A nanobody against a DUF3221 protein from Halobacillus

The target is a DUF3221 domain-containing protein from Halobacillus, and the sequence used may be just one domain of it.

Target sequence: MKRALFFFLMILIFTACHPGQGEGGLLSKKQVLTIKPDADYIEMKDGAVYTHGVDWIEEKDYTKGERVGIVEEGMANHLPVGAELYTTKEPSGVLIAEYSGDTKRYLVAMGE

The site is built largely from loops, with contributions from helices, strands and the C-terminal tail. The binder is a nanobody of 118 residues, numbered sequentially along its chain rather than by an antibody scheme.

Starting nanobody: QVQLVESGGGLVQAGGSLRLSCAASGSISRLAGFGWYRQAPGKQRDFLAVIIIGLPPEYADSVKGRFTISRDNAKNTAYLQMNSLKVEDTAVYYCAAQKYTINPLDYWGQGTQVTVSS

Here is the predicted structure of the unmutated complex.
């Protein structure tokens, strides 16, 4: 089950229009890189963008949930192709990436 | 710029409750997220809670079940309801906010003292 799709659907329900930059909505890769040119990102197939380096998500315990994807060519700028992407069991906007015995946490990019 | 103004701190007996407020003002559009942190003397700043528009709130394990974060988007204000307070909750409490959920948090309040007496 894809938590990002559920989240994206909930955002669409609250916004009747899809302006270039949504009100409290998902940021595009272009918007993310405009705000933070060195962002470490994942762009999911549904268009949701996630970034690494958010302090508070590193201070929490998360339980790895279901796998929701594998990084394909062009999806990420730091993660290698083949890295596995998981939700958390706790309700969150976080993906857990696993690669080569390591993990990284990514938070959905939101804002206006 | 955005200014964060905290209120609601003070002295409270153990077992009591306190509600903190964090009002955001300035020439900026809606904030994507608010967070609450605290710092006790001689300790590092601890994450407590975060609320991001469109997402469920998240809490540090140490306060889950006792603290509740909420927001009023019309007022650009976040709240921290603190119940069942303990002496170890004594700290300076900071509100933080970000325009985008892309690290780091952009704006910080001055902090408000919460003191829990036994």
């Amino acid at each position: 089950m894809k938590r990002a799709l559920f989240f994206f659907l909930m955002i669409l329900i609250f916004t009747a229009c899809h302006p270039g930059q949504g009100e409290g909505g998902l940021l595009s890769k272009k918007q993310v890189l405009t705000i933070k040119p060195d962002a470490d990102y994942i762009e999911m197939k549904d268009g949701a963008v996630y970034t690494h380096g958010v302090d508070w998500i590193e201070e929490k315990d998360y339980t790895k949930g279901e796998r929701v994807g594998i990084v394909e060519e062009g999806m990420a700028n730091h993660l290698p192709v083949g890295a596995e992407l998981y939700t958390t069991k706790e309700p969150s906007g976080v993906l857990i990436a696993e690669y080569s015995g390591d993990t990284k946490r990514y938070l959905v990019a939101m804002g206006e | 710029q955005v200014q964060l103004v905290e209120s609601g701190g003070g002295l409270v007996q153990a077992g009591g409750s306190l509600r903190l407020s964090c009002a955001a003002s300035g020439s900026i559009s809606r904030l994507a997220g608010f967070g609450w942190y605290r710092q006790a003397p001689g300790k590092q700043r601890d994450f407590l809670a975060v609320i991001i528009i469109g997402l469920p709130p998240e809490y540090a394990d140490s306060v889950k079940g006792r603290f509740t974060i909420s927001r009023d988007n019309a007022k650009n204000t976040a709240y921290l309801q603190m119940n069942s307070l303990k002496v170890e909750d004594t700290a300076v409490y900071y509100c933080a906010a970000q325009k985008y959920t892309i690290n780091p948090l952009d704006y910080w309040g001055q902090g408000t003292q919460v003191t829990v007496s036994s």

All structures and outcomes here are computed predictions, plausible but not verified by experiment.

At the start, the nanobody's CDR3 lies between the target's tail and a mostly nonpolar patch around its Ile35. CDR2 and the neighboring framework cover the target's Trp56, and CDR1 reaches its terminal Glu112. Every change is in the nanobody, and each variant is compared with its parent, the best design up to that point.

I102V shortens a CDR3 side chain that rests against the target's Val32, Ile35, Thr51 and Ala109. Predicted affinity is on a par with the parent's, and the parent stays. Valine reaches the same residues, so the extra carbon of isoleucine appears dispensable.

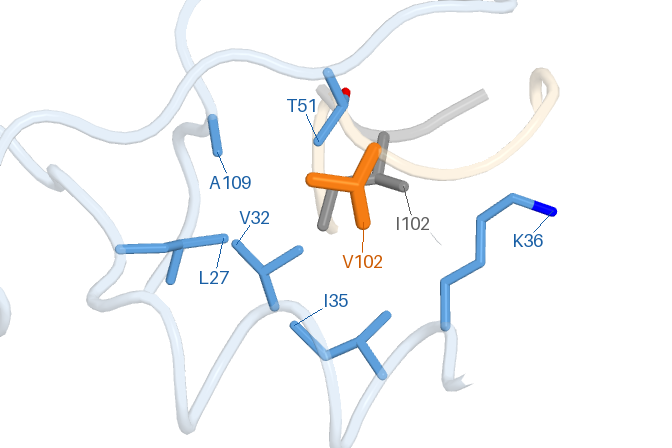
I102V beside the target's Val32, Ile35, Thr51 and Ala109, with the old side chain in gray, the new one in orange and target residues in blue. Here and below, any dashes link polar atoms that lie close in one sampled model; only those that persist from model to model count as bonds in the text.

S29R replaces a CDR1 serine that only grazes the target's Glu112. The variant seems, in the model, to bind about as strongly as the parent, and is not kept. Despite its positive charge, the arginine also just grazes Glu112, while the nanobody's Arg30 loses its salt bridge to that residue at no evident cost.

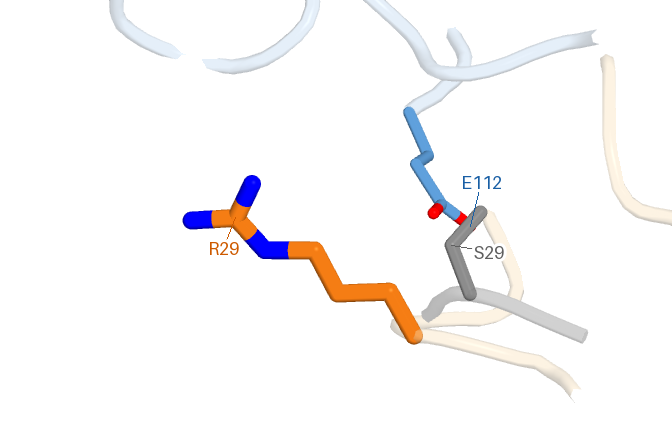
S29R near the target's Glu112, with the parent laid onto the variant's pose.

K99T/Y100W alters adjacent CDR3 residues. Lys99 lightly touches the target's Met110 and Gly111, and Tyr100 lies against its Leu27, Ile35 and Gly111. The predicted effect on binding is severely detrimental. The variant cannot be placed reliably on the target, so there are no new contacts to interpret. The larger indole may fit poorly, but the lysine could matter too.

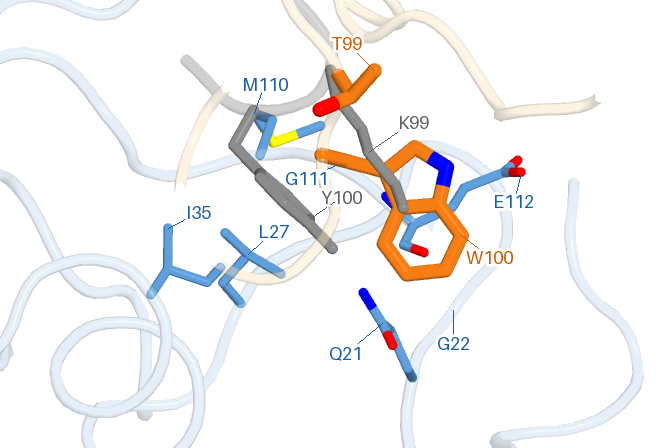
K99T/Y100W laid onto the parent's pose, near the target's Leu27, Ile35, Met110 and Gly111.

S29H puts a ring in place of the serine at the fringe of the target's Glu112. It likely leaves complex formation unaffected, and the parent stays. Histidine is as marginal a contact as serine or arginine, suggesting that this position contributes little.

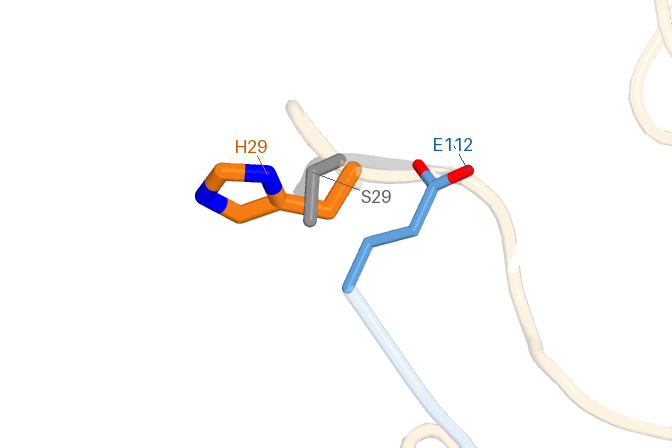
S29H near the target's Glu112.

Next comes I53S/L55G/Y100F. In CDR2, Ile53 brushes the target's Met110 and Leu55 its Gly93 and Val108, while Tyr100 sits on its Leu27, Ile35 and Gly111. Predicted binding is greatly diminished. Ser53 remains peripheral and Gly55 makes no lasting contact. Phe100 keeps the target's Ile35 and Gly111 but trades Leu27 for Glu112. Lost nonpolar surface, a floppier CDR2 or the missing tyrosine hydroxyl could each contribute.

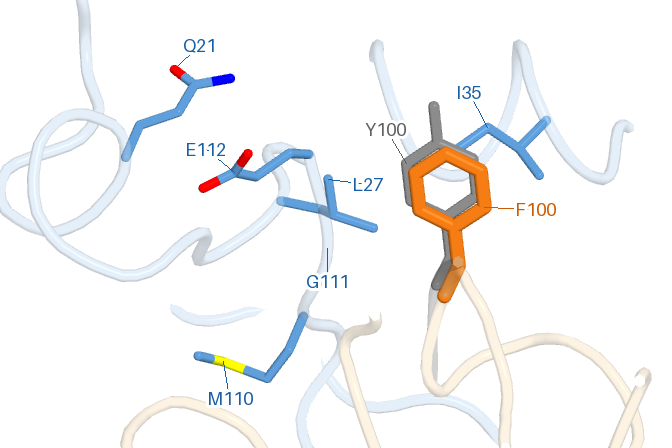
Y100F among the target's Leu27, Ile35, Gly111 and Glu112.

Y100P changes only the tyrosine that spans the target's Leu27, Ile35 and Gly111. This variant is predicted to bind far worse, and no dependable model of the complex emerges. Proline removes the aromatic ring and the backbone NH while restricting the loop, so either packing or CDR3 shape may be responsible.

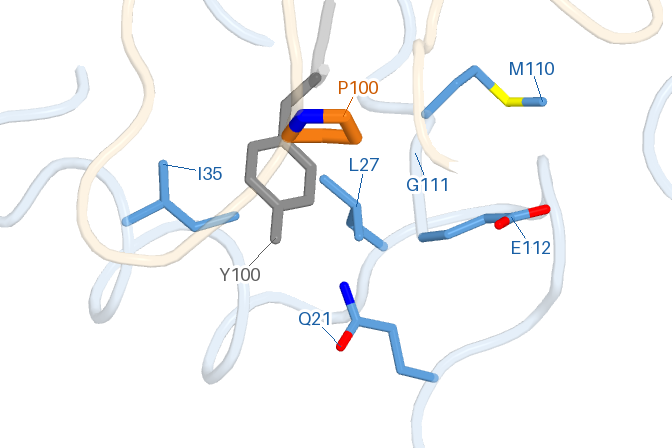
Y100P laid onto the parent's pose, near the target's Leu27, Ile35 and Gly111.

G54Y/L55V/E58L is confined to CDR2. Gly54 skims the target's Phe7 and Ile11, and Leu55 its Gly93 and Val108. Glu58 lies against the target's Trp56, Tyr62 and Ser92, with a salt bridge to Lys60 and a hydrogen bond to Tyr62. The result is a large loss of predicted affinity. Tyr54 gains packing on the target's Met110 and Val55 stays marginal. Leu58 rests on the target's Trp56 and Lys60 but can make neither polar bond, a plausible cause that this combination does not isolate.

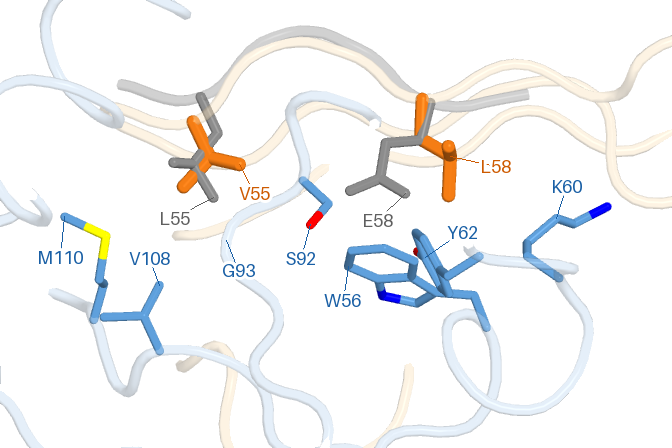
E58L and L55V with the target's Trp56, Lys60, Tyr62, Ser92 and Gly93.

Y100I/I102L changes both CDR3 residues that contact the target's Ile35, the tyrosine also meeting Leu27 and Gly111, and the isoleucine Val32, Thr51 and Ala109. The variant appears to bind less strongly than the parent in the model. Yet both replacements keep those partners, and Leu102 adds the target's Leu27. The contacts do not explain the loss, though side-chain shape might.

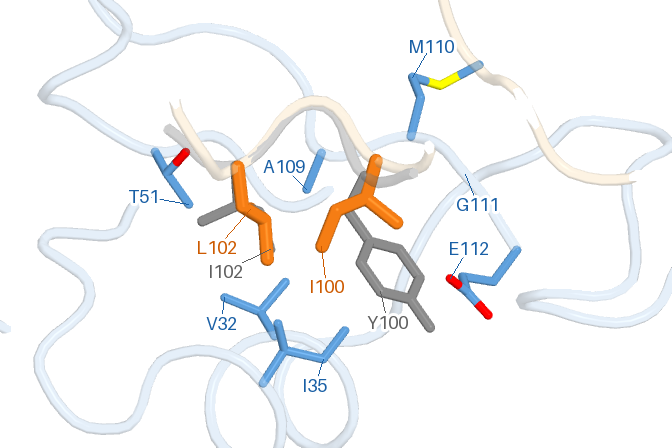
Y100I and I102L with the target's Val32, Ile35, Thr51, Ala109 and Gly111.

S29R/P104N combines a change at the serine grazing the target's Glu112 with one at a CDR3 proline that has no stable partner. The predicted effect on binding is favorable, and this variant becomes the parent. Arg29 remains marginal, but Asn104 lies against the target's Asp55 and hydrogen bonds to both its side chain and its backbone. Since S29R alone is neutral, the gain probably comes from the asparagine, whose amide can donate bonds that proline cannot.

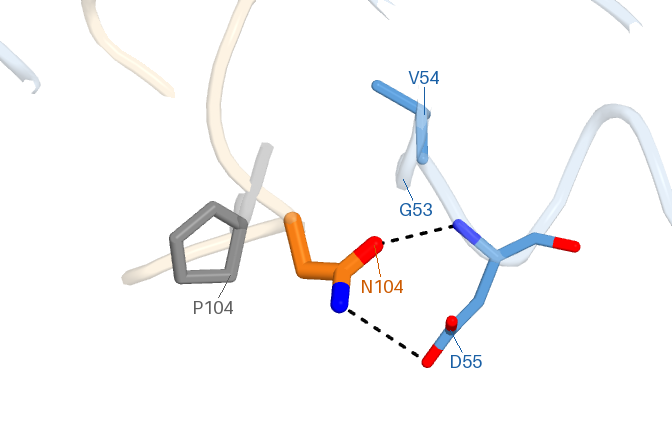
P104N with the target's Gly53, Val54 and Asp55.

In R29H/Y59L/T101S, Arg29 starts out barely reaching the target's Glu112, and Tyr59 of CDR2 its Lys60. Thr101, in CDR3, packs against the target's Leu107 and Met110 and hydrogen bonds to the backbone of Val108 and Met110. These changes likely disfavor complex formation strongly. The nanobody adopts a different pose, with His29 out of contact, Leu59 skimming the target's Glu66 and Ser101 its Trp56. Serine keeps the hydroxyl but lacks the branching that may orient it toward the tail, although Y59L could also be responsible.

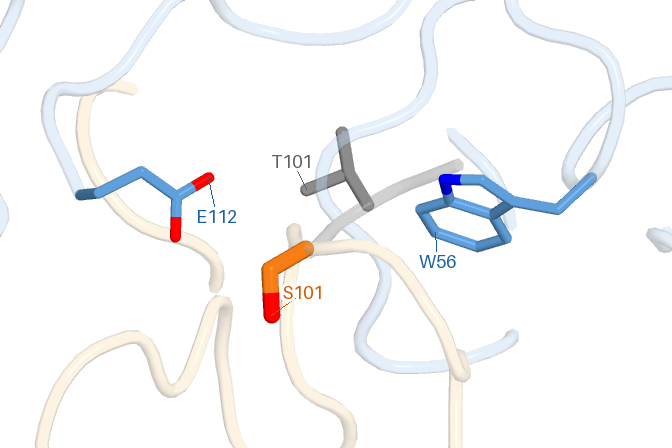
T101S with the target's Trp56 and Glu112, and the parent laid onto the variant's pose.

Here I102V is examined in the parent carrying Asn104, where the isoleucine still meets the target's Val32, Ile35, Thr51 and Ala109. Predicted binding is essentially unaffected, and the change is not kept. Valine again retains those partners, presumably because it has the same branching close to the backbone.

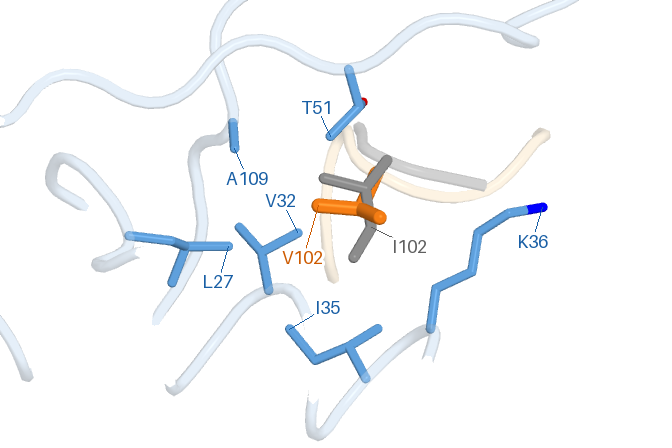
I102V with the target's Val32, Ile35, Thr51 and Ala109.

L105F enlarges a CDR3 residue with no persistent target contact. The variant is predicted to bind better and becomes the parent. Phe105 packs against the target's Trp56, and the nanobody's Tyr59 gains a backbone hydrogen bond to the target's Lys60, while a little packing is lost elsewhere. The longer, flat side chain probably buries tryptophan surface that leucine could not reach.

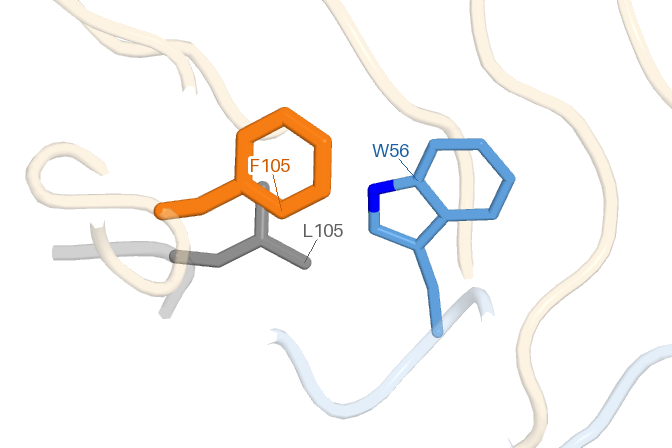
L105F beside the target's Trp56.

P56S/I102P removes a CDR2 proline resting on the target's Pro91 and replaces the isoleucine against its Val32, Ile35, Thr51 and Ala109. Predicted affinity falls steeply. Ser56 scarcely reaches Pro91, and Pro102 picks up the target's Leu27 but gives up Ile35 and Thr51. Both changes sacrifice packing and alter backbone freedom, so either could account for the drop.

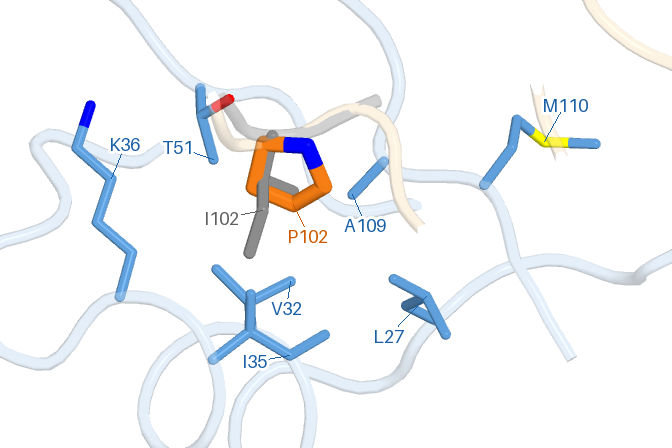
I102P with the target's Leu27, Val32, Ile35, Thr51 and Ala109.

E58V changes only the glutamate that sits by the target's Trp56 and Ser92 and bonds to its Lys60 and Tyr62. The variant seems to bind less strongly than the parent in the model. Valine still touches Trp56 and Lys60, but the salt bridge and hydrogen bond disappear, along with the backbone bond from the nanobody's Tyr59. With only one residue changed, this is good evidence that the site prefers a carboxylate to nonpolar contact alone.

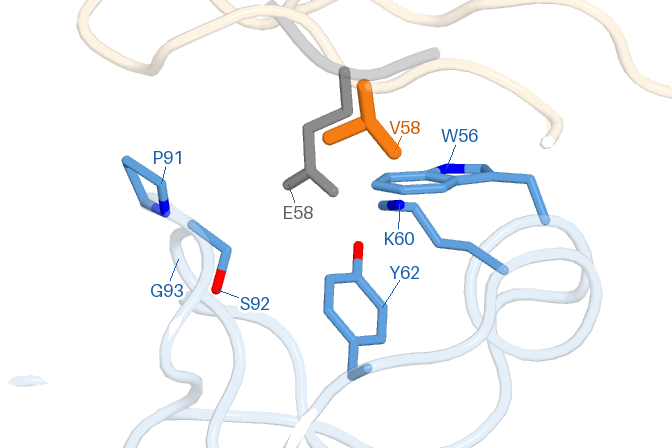
E58V with the target's Trp56, Lys60, Tyr62 and Ser92.

I53V/L55F changes Ile53, at the edge of the target's Met110, and Leu55, which in this parent packs against its Gly93 and Val108. The predicted effect on binding is neutral, and the parent stays. Val53 settles onto Met110, and Phe55 extends to the target's Ser92 and Met110. However, the nanobody's Ile52 leaves Met110 and its Tyr59 loses the backbone bond, so gains and losses may simply cancel.

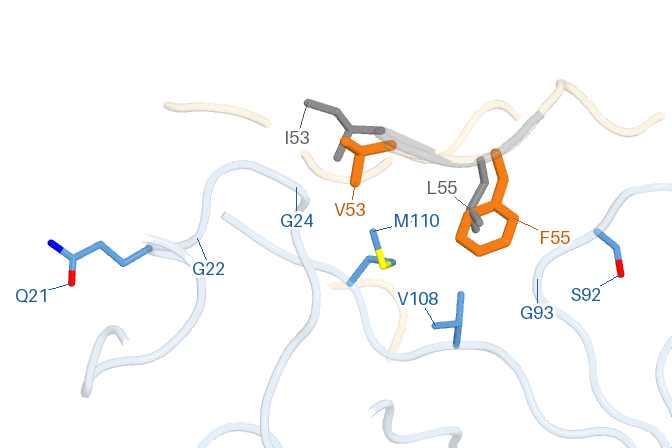
I53V and L55F with the target's Ser92, Gly93, Val108 and Met110.

I52T/I53S/E58L replaces the CDR2 isoleucines that respectively pack against and brush the target's Met110, along with the glutamate bonded to its Lys60 and Tyr62. The combination likely disfavors complex formation by a wide margin. Thr52 only skims the target's Trp56, Ser53 stays marginal, and Leu58 offers packing without polar bonds. Losing the carboxylate probably explains part of this, and a more polar CDR2 may add to it.

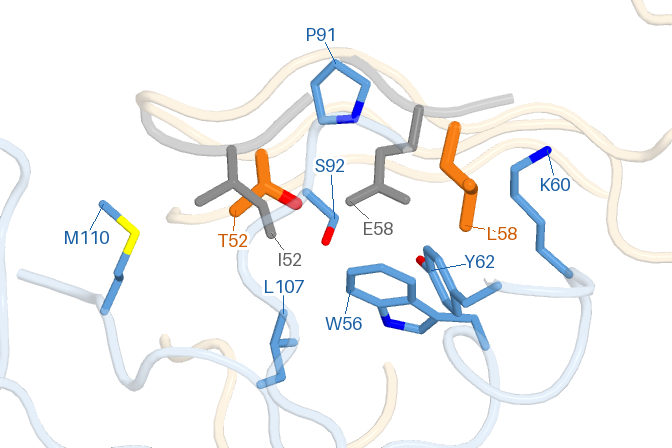
I52T and E58L with the target's Trp56, Lys60, Tyr62 and Met110.

Consider L55S/P56L/I102V. Leu55 covers the target's Gly93 and Val108, Pro56 its Pro91, and Ile102 the patch around its Ile35. Predicted binding is sharply diminished. The pose shifts, and none of the new residues keeps a stable contact. Because valine at 102 is tolerated alone, suspicion falls on the CDR2 changes, which may disturb the loop's shape as well as its packing.

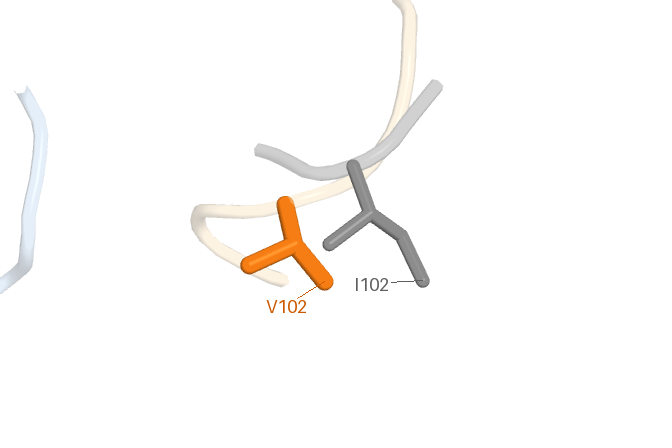
I102V, with the parent laid onto the variant's pose and no target residue near enough to draw.

I28S/I53S/I102V shrinks three isoleucines. Ile28, in CDR1, has no lasting contact, Ile53 brushes the target's Met110, and Ile102 meets its Val32, Ile35, Thr51 and Ala109. The variant is predicted to bind about as well, and is not kept. Ser28 stays out of contact, Ser53 skims the target's Gly24 and Met110, and Val102 retains Val32 and Ala109. This tolerance suggests that I53S is not the main cause of the earlier losses that include it.

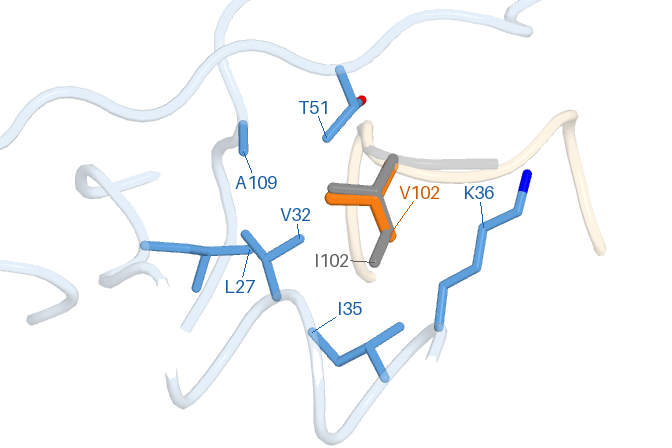
I102V with the target's Val32, Ile35, Thr51 and Ala109.

A32H/I102V/N103G pairs the shortening of Ile102, on the target's Ile35 patch, with changes at two light contacts. Ala32, in CDR1, brushes the target's Met110 and Gly111, and Asn103, in CDR3, its Ile35, Lys36 and Val54. Predicted affinity rises, and all three changes are kept. His32 packs against Met110 and Gly111, Val102 trades the target's Thr51 for Lys36, and Gly103 skims its Thr51, Gly53 and Val54. The nanobody's Leu55 also reaches Met110, as its Ile52 and Thr101 stop packing there. With I102V neutral alone, the gain may come from histidine covering the tail, glycine easing the CDR3 turn, or both.

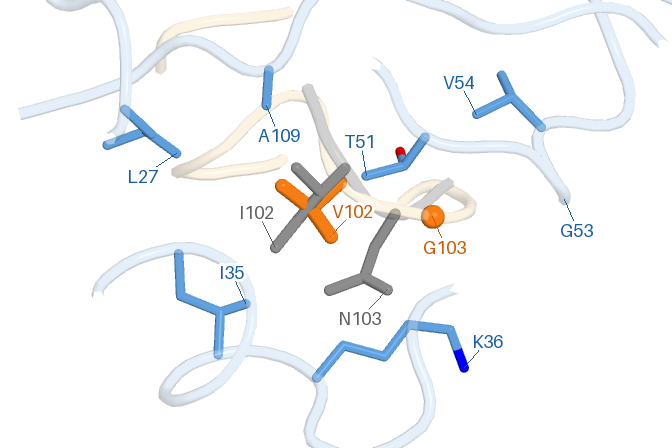
I102V and N103G with the target's Ile35, Lys36, Thr51, Gly53, Val54 and Ala109.

The best design is therefore S29R/A32H/I102V/N103G/P104N/L105F. It is predicted to bind far better than the starting nanobody, and its interface is modelled with confidence.

Final nanobody: QVQLVESGGGLVQAGGSLRLSCAASGSIRRLHGFGWYRQAPGKQRDFLAVIIIGLPPEYADSVKGRFTISRDNAKNTAYLQMNSLKVEDTAVYYCAAQKYTVGNFDYWGQGTQVTVSS

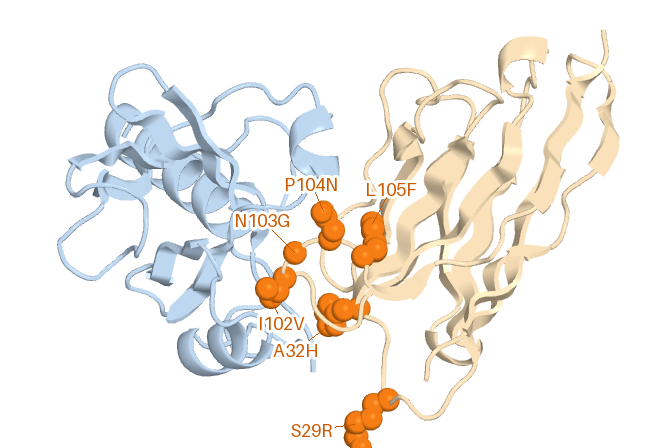
The final complex, with the target in pale blue, the nanobody in pale orange and the side chains that differ from the start as orange spheres.

Against this target, the predictions favor a CDR3 that carries much of the interface. They favor tyrosine at 100 against the target's Leu27, Ile35 and Gly111, threonine at 101 bonding to the backbone of its tail, and isoleucine or valine at 102 on the patch around its Val32 and Ala109. The clearest gains come from giving idle positions a suitable partner, with asparagine at 104 for the target's Asp55 and phenylalanine at 105 for its Trp56. Histidine at 32 and glycine at 103 are supported only together.

In CDR2, the predictions favor glutamate at 58 for the target's Lys60 and Tyr62 and, less certainly, a large nonpolar residue at 55 and proline at 56. Nanobody positions 28, 29 and 53 look permissive. They argue against proline at 100 and a nonpolar residue at 58. Other replacements of Tyr100, serine at 101, proline at 102 and glycine or serine at 55 also look best avoided, though each appears only alongside other changes.